# Nanobody variants against ribosome-binding factor A

Target, ribosome-binding factor A: MFLEEKLCLKKNMGRLAQDMKREVIAIIGRLKDPRLEGGLLTVTRLDVTPDLDVAKVYVSVMGREDGPKPAIEALNRAAGHVRTEVSKKMHIRKAPRFIFVEDDGAAYAAHINELLRTLNVNGDAEETSQPEETEE

Starting nanobody, numbered sequentially along the chain: ELQLVESGGGLVQAGGSLTVSCAASGRTFSSYVLGWSRQAPGKERELVAAIQKKGYADYADTVKGRFTISRDNAKNTLYLQMNSLKPEDTAMYYCAAFRYYLSIPAYWGQGTQVTVSG

Folding the sequences together gives this model.
Amino acid sequence: MFLEEKLCLKKNMGRLAQDMKREVIAIIGRLKDPRLEGGLLTVTRLDVTPDLDVAKVYVSVMGREDGPKPAIEALNRAAGHVRTEVSKKMHIRKAPRFIFVEDDGAAYAAHINELLRTLNVNGDAEETSQPEETEE
Amino acid sequence: ELQLVESGGGLVQAGGSLTVSCAASGRTFSSYVLGWSRQAPGKERELVAAIQKKGYADYADTVKGRFTISRDNAKNTLYLQMNSLKPEDTAMYYCAAFRYYLSIPAYWGQGTQVTVSG
Repeated sequence: MFLEEKLCLKKNMGRLAQDMKREVIAIIGRLKDPRLEGGLLTVTRLDVTPDLDVAKVYVSVMGREDGPKPAIEALNRAAGHVRTEVSKKMHIRKAPRFIFVEDDGAAYAAHINELLRTLNVNGDAEETSQPEETEE
Repeated sequence: ELQLVESGGGLVQAGGSLTVSCAASGRTFSSYVLGWSRQAPGKERELVAAIQKKGYADYADTVKGRFTISRDNAKNTLYLQMNSLKPEDTAMYYCAAFRYYLSIPAYWGQGTQVTVSG
């Protein structure tokens, strides 16, 4: 594989992960699971393996009196449904197995601080202005 | 449609206090989970406080104990009281209304700048 092809694949995987993150967010936003109620969930990061075998979805939870664990468990119980819907929406034969993990803020804050130290990140400040469709 | 307008930002010395406000028009925010996000130059937008329809509030660790979010549903106004301000609190502060349980804003305002010097 030529160097240029490697760089292109790397670029495509990053774009794929961002697209997949958007789809996962849309799908979980429509789940009708009472265990997801009671707080605000933020999907902070999605890491997918190049072979599309596994995707880790990091979720920060704010505002739940019972803590983040019940929400994370509910998301993982729905992982099969999420996989099926991602496969349909992205037109891929085999979506990765999704694993939802807690992003407890301290890890998120440490990650952001590390990026700031390595210089001016390529500011993809799009989290809120995102290509999220206006909803239903 | 819900329209959100922030106000009250400004320049303040480190250690000082400031209250920012968000006036809503259109639909009431009694129907929404509301929050404040902030974005400093070169950083991602960070949700710093959220308040449930019934008034339960929670905060990011970086502001817990210093910031207080409150809502006045009769006046359709959301507040963020910021105490013990630090230079790292310098950011554009956005009022937001959220879908059900995702922290993706359905509506947000233009923001109000808070600058902490010192």

All structures and binding effects described here were computed rather than measured.

## Round 1

Binding was evaluated for phenylalanine in place of the nanobody's Ala50 (CDR2) and histidine in place of its Tyr101 (CDR3), which together were predicted to hurt binding. Neither the start nor the variant could be placed reliably on the target, so contacts offered no explanation.

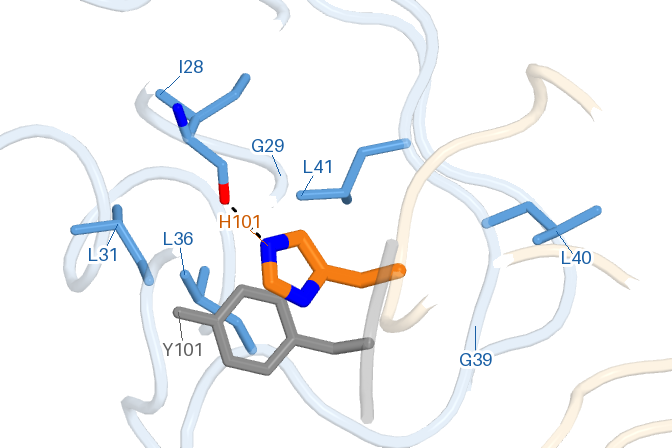
Histidine (orange) in place of Tyr101 (gray), with target residues in blue, including Ile28, Leu31 and Leu41. Throughout, dashed lines are the polar contacts of just the one model drawn; only those that persist from model to model count as bonds in the text.

## Round 2

With serine in place of Asp58 (CDR2) and valine in place of Arg99 (CDR3), predicted affinity was lower than for the start. The binding geometry was again uncertain, leaving the loss unexplained. The start remained the working design.

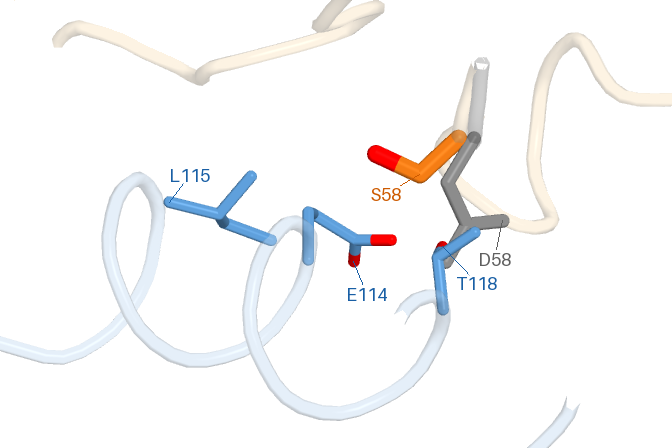
Serine in place of Asp58, with the old binder overlaid on the new pose near target Glu114, Leu115 and Thr118.

## Round 3

Bottom line on asparagine in place of Ser103 in CDR3: improved predicted binding. A credible pose emerged, in which Asn103 formed a backbone-to-backbone hydrogen bond with target Leu41 and both hydrogen-bonded to and rested against target Thr42. The amide may reach a polar partner that the shorter serine cannot. This variant became the working design.

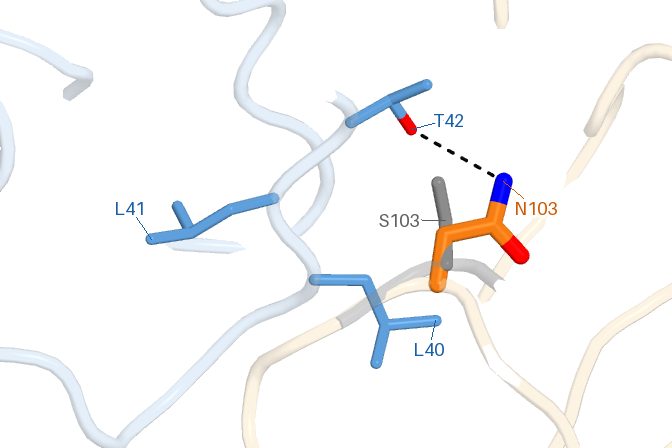
Asparagine in place of Ser103, with target Leu40, Leu41 and Thr42.

## Round 4

Isoleucine in place of the binder's Asn103 was evaluated and predicted to hurt binding badly. The model no longer settled on a pose. Isoleucine's branched side chain cannot form hydrogen bonds, so it probably made a poor partner for target Thr42. Asn103 was kept.

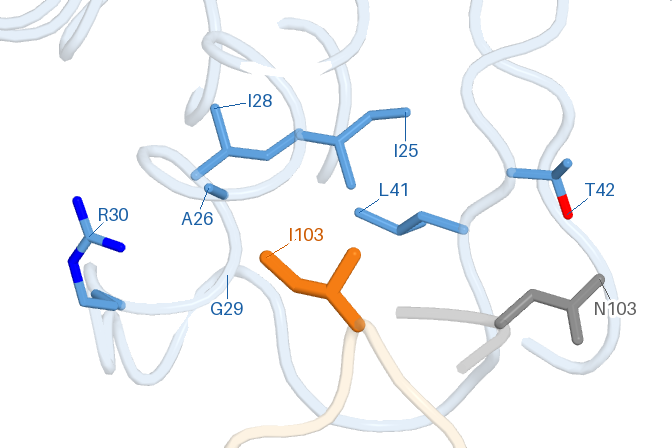
Isoleucine in place of Asn103, overlaid on the earlier pose near target Ile25, Leu41 and Thr42.

## Round 5

The variant with leucine in place of Tyr56 (CDR2) and tryptophan in place of Tyr101 (CDR3) had far lower predicted affinity than the working design, and no reliable pose. Tyr56 had lain against target Gly63, Arg64 and Glu65. Tyr101 had hydrogen-bonded to the target backbone at Ile28, Leu31 and Leu41 while contacting Ile28, Gly29, Leu36 and Glu37. Tryptophan, bulkier and lacking a hydroxyl, may not fit there, though either substitution could have caused the loss.

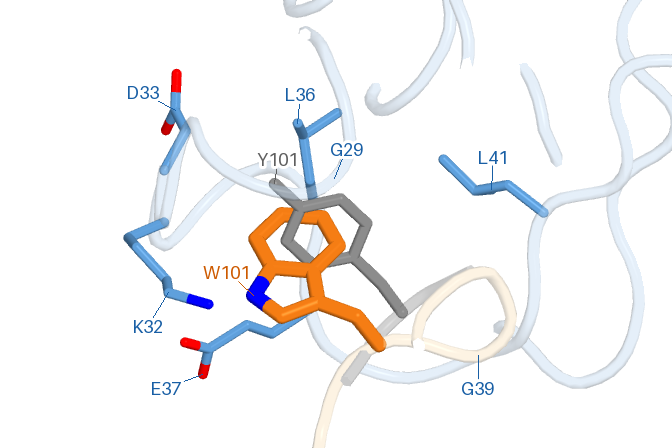
Tryptophan in place of Tyr101, overlaid on the earlier pose near target Gly29, Leu36 and Leu41.

## Round 6

The verdict on glycine in place of Tyr100 in CDR3 was improved modelled binding. The tyrosine had only grazed target Lys32 and Leu40, and glycine was similarly peripheral to target Gly39 and Leu40. The neighbouring Tyr101, however, gained packing against target Leu41. Glycine's flexibility may have let the loop seat better. The substitution was carried forward.

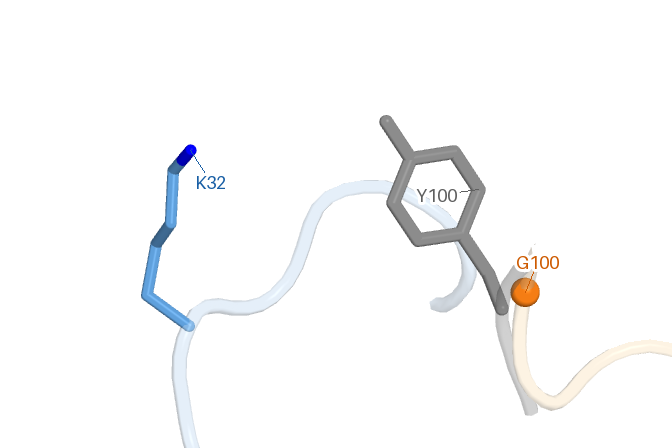
Glycine in place of Tyr100, with target Lys32.

## Round 7

Binding was computed for valine in place of the binder's Tyr56 and methionine in place of Leu102 (CDR3), which together hurt it severely. Val56 lost target Arg64 and only brushed Gly63 and Glu65. Met102 kept leucine's contacts with target Ile25, Ile28 and Gly29 and added Leu41, while binder Ile104 gained packing against target Ile25. Losing the aromatic ring may have outweighed these gains, but the two substitutions were not separated.

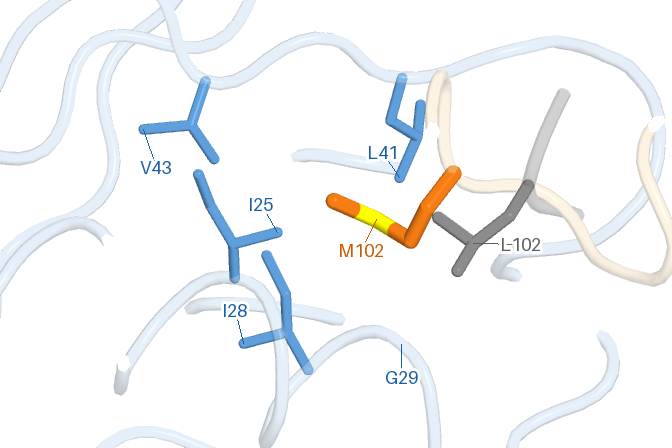
Methionine in place of Leu102, with target Ile25, Ile28, Gly29 and Leu41.

## Round 8

With aspartate in place of the binder's Tyr56, predicted affinity fell far below that of the working design. No dependable pose remained. A short carboxylate probably cannot cover the target's Gly63–Glu65 loop as a flat ring does, and Glu65 might also repel it.

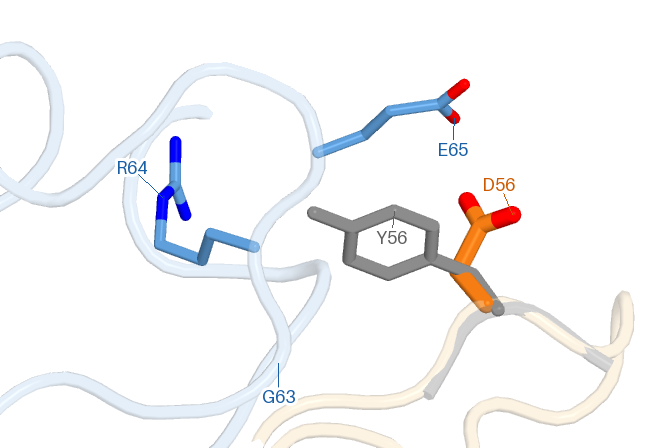
Aspartate in place of Tyr56, overlaid on the earlier pose near target Gly63, Arg64 and Glu65.

## Round 9

Bottom line on asparagine in place of Gln52 and tryptophan in place of Asp58, both in CDR2: much poorer predicted binding. Gln52 had hydrogen-bonded to the target backbone at Gly38 and Gly63. Asp58 had also bonded to that Gly63 backbone, while lying against target Met62 and Gly63. The variant could not be placed with confidence. Asparagine may be too short, tryptophan too large, or both.

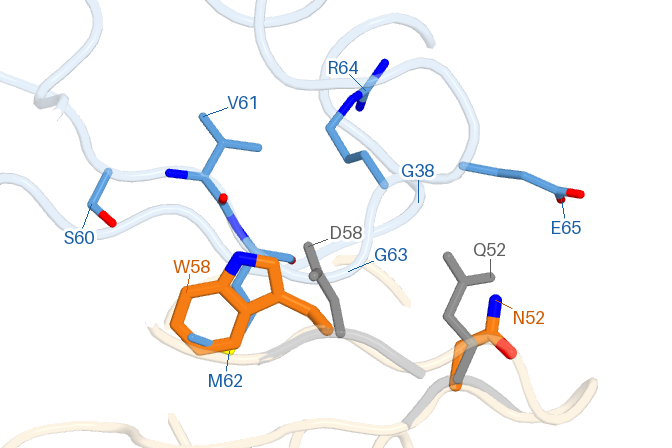
Asparagine in place of Gln52 and tryptophan in place of Asp58, overlaid on the earlier pose near target Gly38, Met62 and Gly63.

## Round 10

Binding was evaluated for phenylalanine in place of Ile104 in CDR3, which was predicted to hurt it greatly. Isoleucine had lightly touched target Ile25, whereas phenylalanine made no consistent target contact. So small a change in contacts did not explain so large a loss.

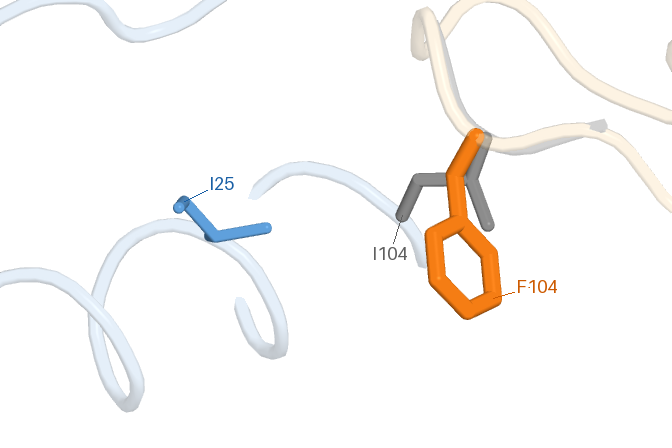
Phenylalanine in place of Ile104, with target Ile25.

## Round 11

The binder with valine in place of Ala50 and phenylalanine in place of Leu102 had far lower computed affinity than the working design. Val50 kept alanine's contact with target Met62 and added Leu40. Phe102 retained target Ile25 and Ile28, lost Gly29, and reached Leu41 and Val43. Extra hydrophobic bulk may have spoiled the fit at either site.

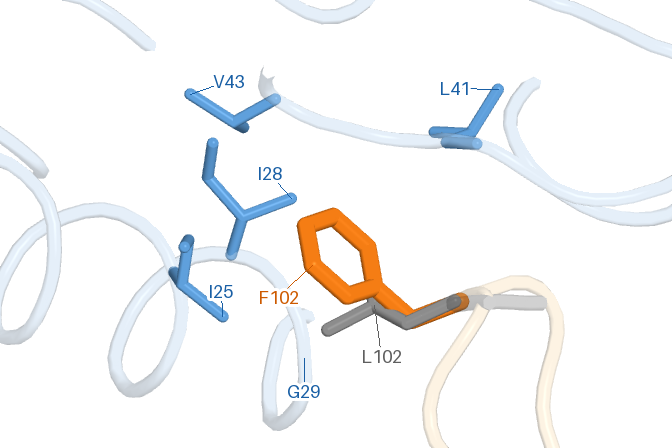
Phenylalanine in place of Leu102, with target Ile25, Ile28, Leu41 and Val43.

## Round 12

The result for arginine in place of Phe98 and methionine in place of Tyr101, both in CDR3, was much poorer predicted binding, with no trustworthy pose. Phe98 had rested on target Leu40, a nonpolar partner ill suited to a charged arginine. Methionine lacks the ring and hydroxyl that Tyr101 presented near target Ile28 and Leu31. Either change could have been responsible.

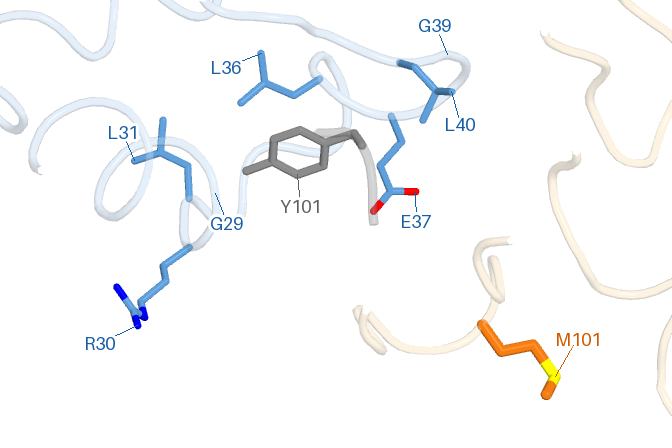
Methionine in place of Tyr101, overlaid on the earlier pose near target Gly29, Leu31 and Leu36.

## Round 13

Binding was modelled for phenylalanine in place of Tyr59 in CDR2, which neither helped nor hurt appreciably. Both rings merely skimmed target Met62, suggesting that the hydroxyl contributed little. The working design was unchanged.

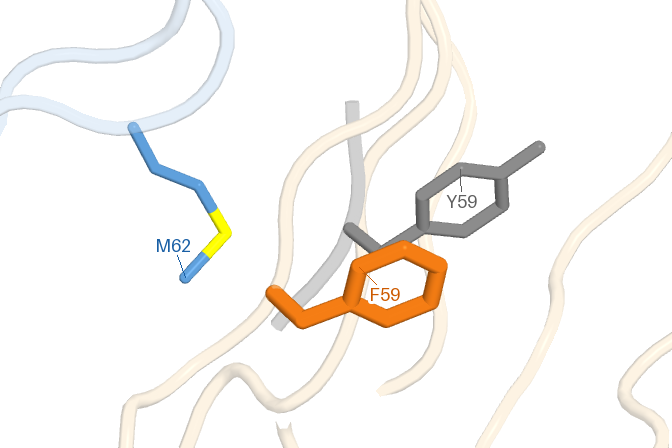
Phenylalanine in place of Tyr59, with target Met62.

## Round 14

With isoleucine in place of the binder's Leu102, predicted affinity was far lower than the working design's. The side chain kept target Ile28 and Gly29 but traded Ile25 for Leu41. Because these isomers differ only in branching, shape appeared to matter against this helix. That also fit the methionine and phenylalanine variants, although each carried a second substitution.

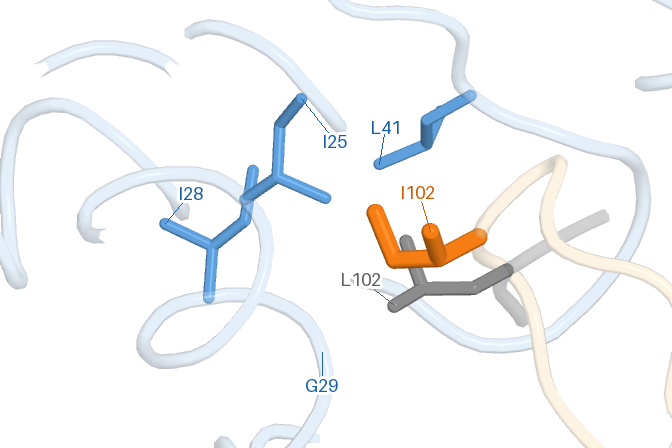
Isoleucine in place of Leu102, with target Ile25, Ile28, Gly29 and Leu41.

## Round 15

Bottom line on serine in place of Ala50 and glutamate in place of Tyr59, both in CDR2: improved predicted binding. Ser50 sat against target Met62 as alanine had, and Glu59, like tyrosine, hardly reached it. The contacts did not explain the gain, and neither substitution could be credited alone. Both entered the working design.

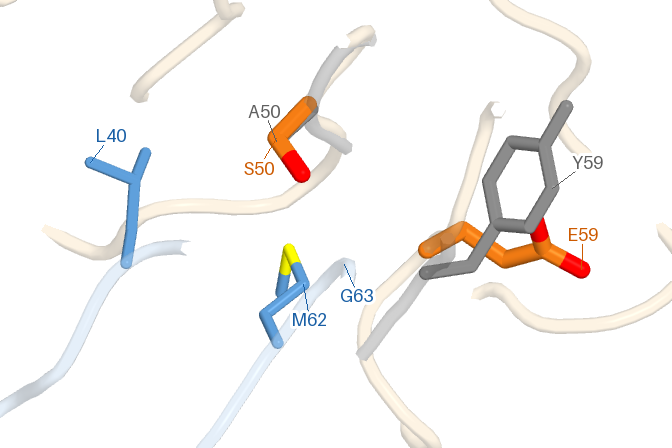
Serine in place of Ala50 and glutamate in place of Tyr59, with target Leu40, Met62 and Gly63.

## Round 16

Binding was evaluated for glutamine in place of the binder's Leu102, which was predicted to weaken it sharply. The pose became uncertain. Burying a polar amide against target Ile25, Ile28 and Gly29 would probably cost its hydrogen bonds to water with little in return.

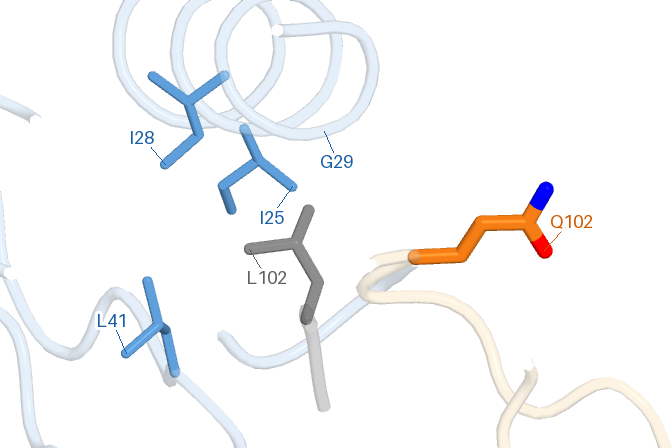
Glutamine in place of Leu102, overlaid on the earlier pose near target Ile25, Ile28 and Gly29.

## Round 17

The binder with glycine in place of Gln52 and lysine in place of Tyr56 had far lower predicted affinity than the working design. Gly52 lost the hydrogen bonds to target Gly38 and Gly63, and Lys56 kept target Gly63 and Glu65 but not Arg64. Binder Ser50 also came away from target Met62, although Leu102 gained target Leu41. Together, the substitutions seemed to loosen CDR2's hold.

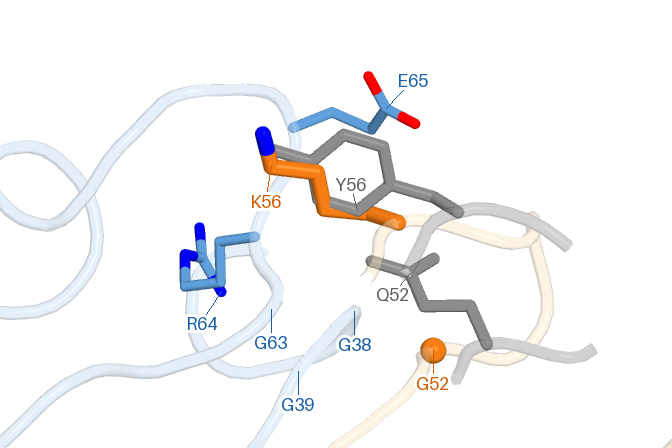
Glycine in place of Gln52 and lysine in place of Tyr56, with target Gly38, Gly63, Arg64 and Glu65.

## The final design and what the target favors

The best design came from round 15: ELQLVESGGGLVQAGGSLTVSCAASGRTFSSYVLGWSRQAPGKERELVASIQKKGYADEADTVKGRFTISRDNAKNTLYLQMNSLKPEDTAMYYCAAFRGYLNIPAYWGQGTQVTVSG

It carried serine in place of Ala50, glutamate in place of Tyr59, glycine in place of Tyr100 and asparagine in place of Ser103. Its predicted binding was far better than the start's, and its interface was modelled with moderate confidence.

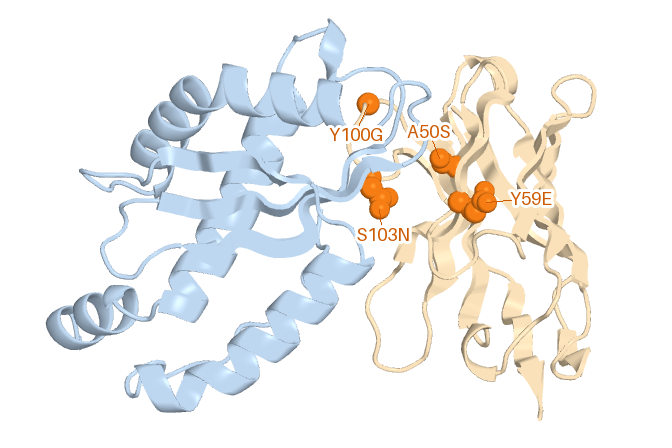
The final complex, with the target pale blue, the binder pale orange and side chains that differ from the start as orange spheres.

In CDR3, the predictions favored tyrosine at 101 to combine packing with hydrogen bonds to the target backbone, and leucine at 102 to fit the target helix at Ile25, Ile28 and Gly29. Asparagine at 103 supplied a polar partner for target Thr42, and the backbones of binder residues 101 and 103 paired with target Leu41. Binder Val33, Leu47 and Phe98 provided nonpolar cover for target Leu40.

In CDR2, they favored tyrosine at 56 along the target's Gly63–Glu65 loop. Glutamine at 52 and aspartate at 58 hydrogen-bonded to the target backbone, and a small residue at 50 sat beside target Met62, though these positions were only varied alongside others.

The lightly engaged binder positions 59 and 100 accepted change, but phenylalanine at 104 showed that a light contact did not guarantee tolerance. The predictions argued against replacing the tyrosines at 56 and 101, altering the shape or polarity of Leu102, putting a branched hydrophobic residue at 103, or adding bulk merely to make more contacts.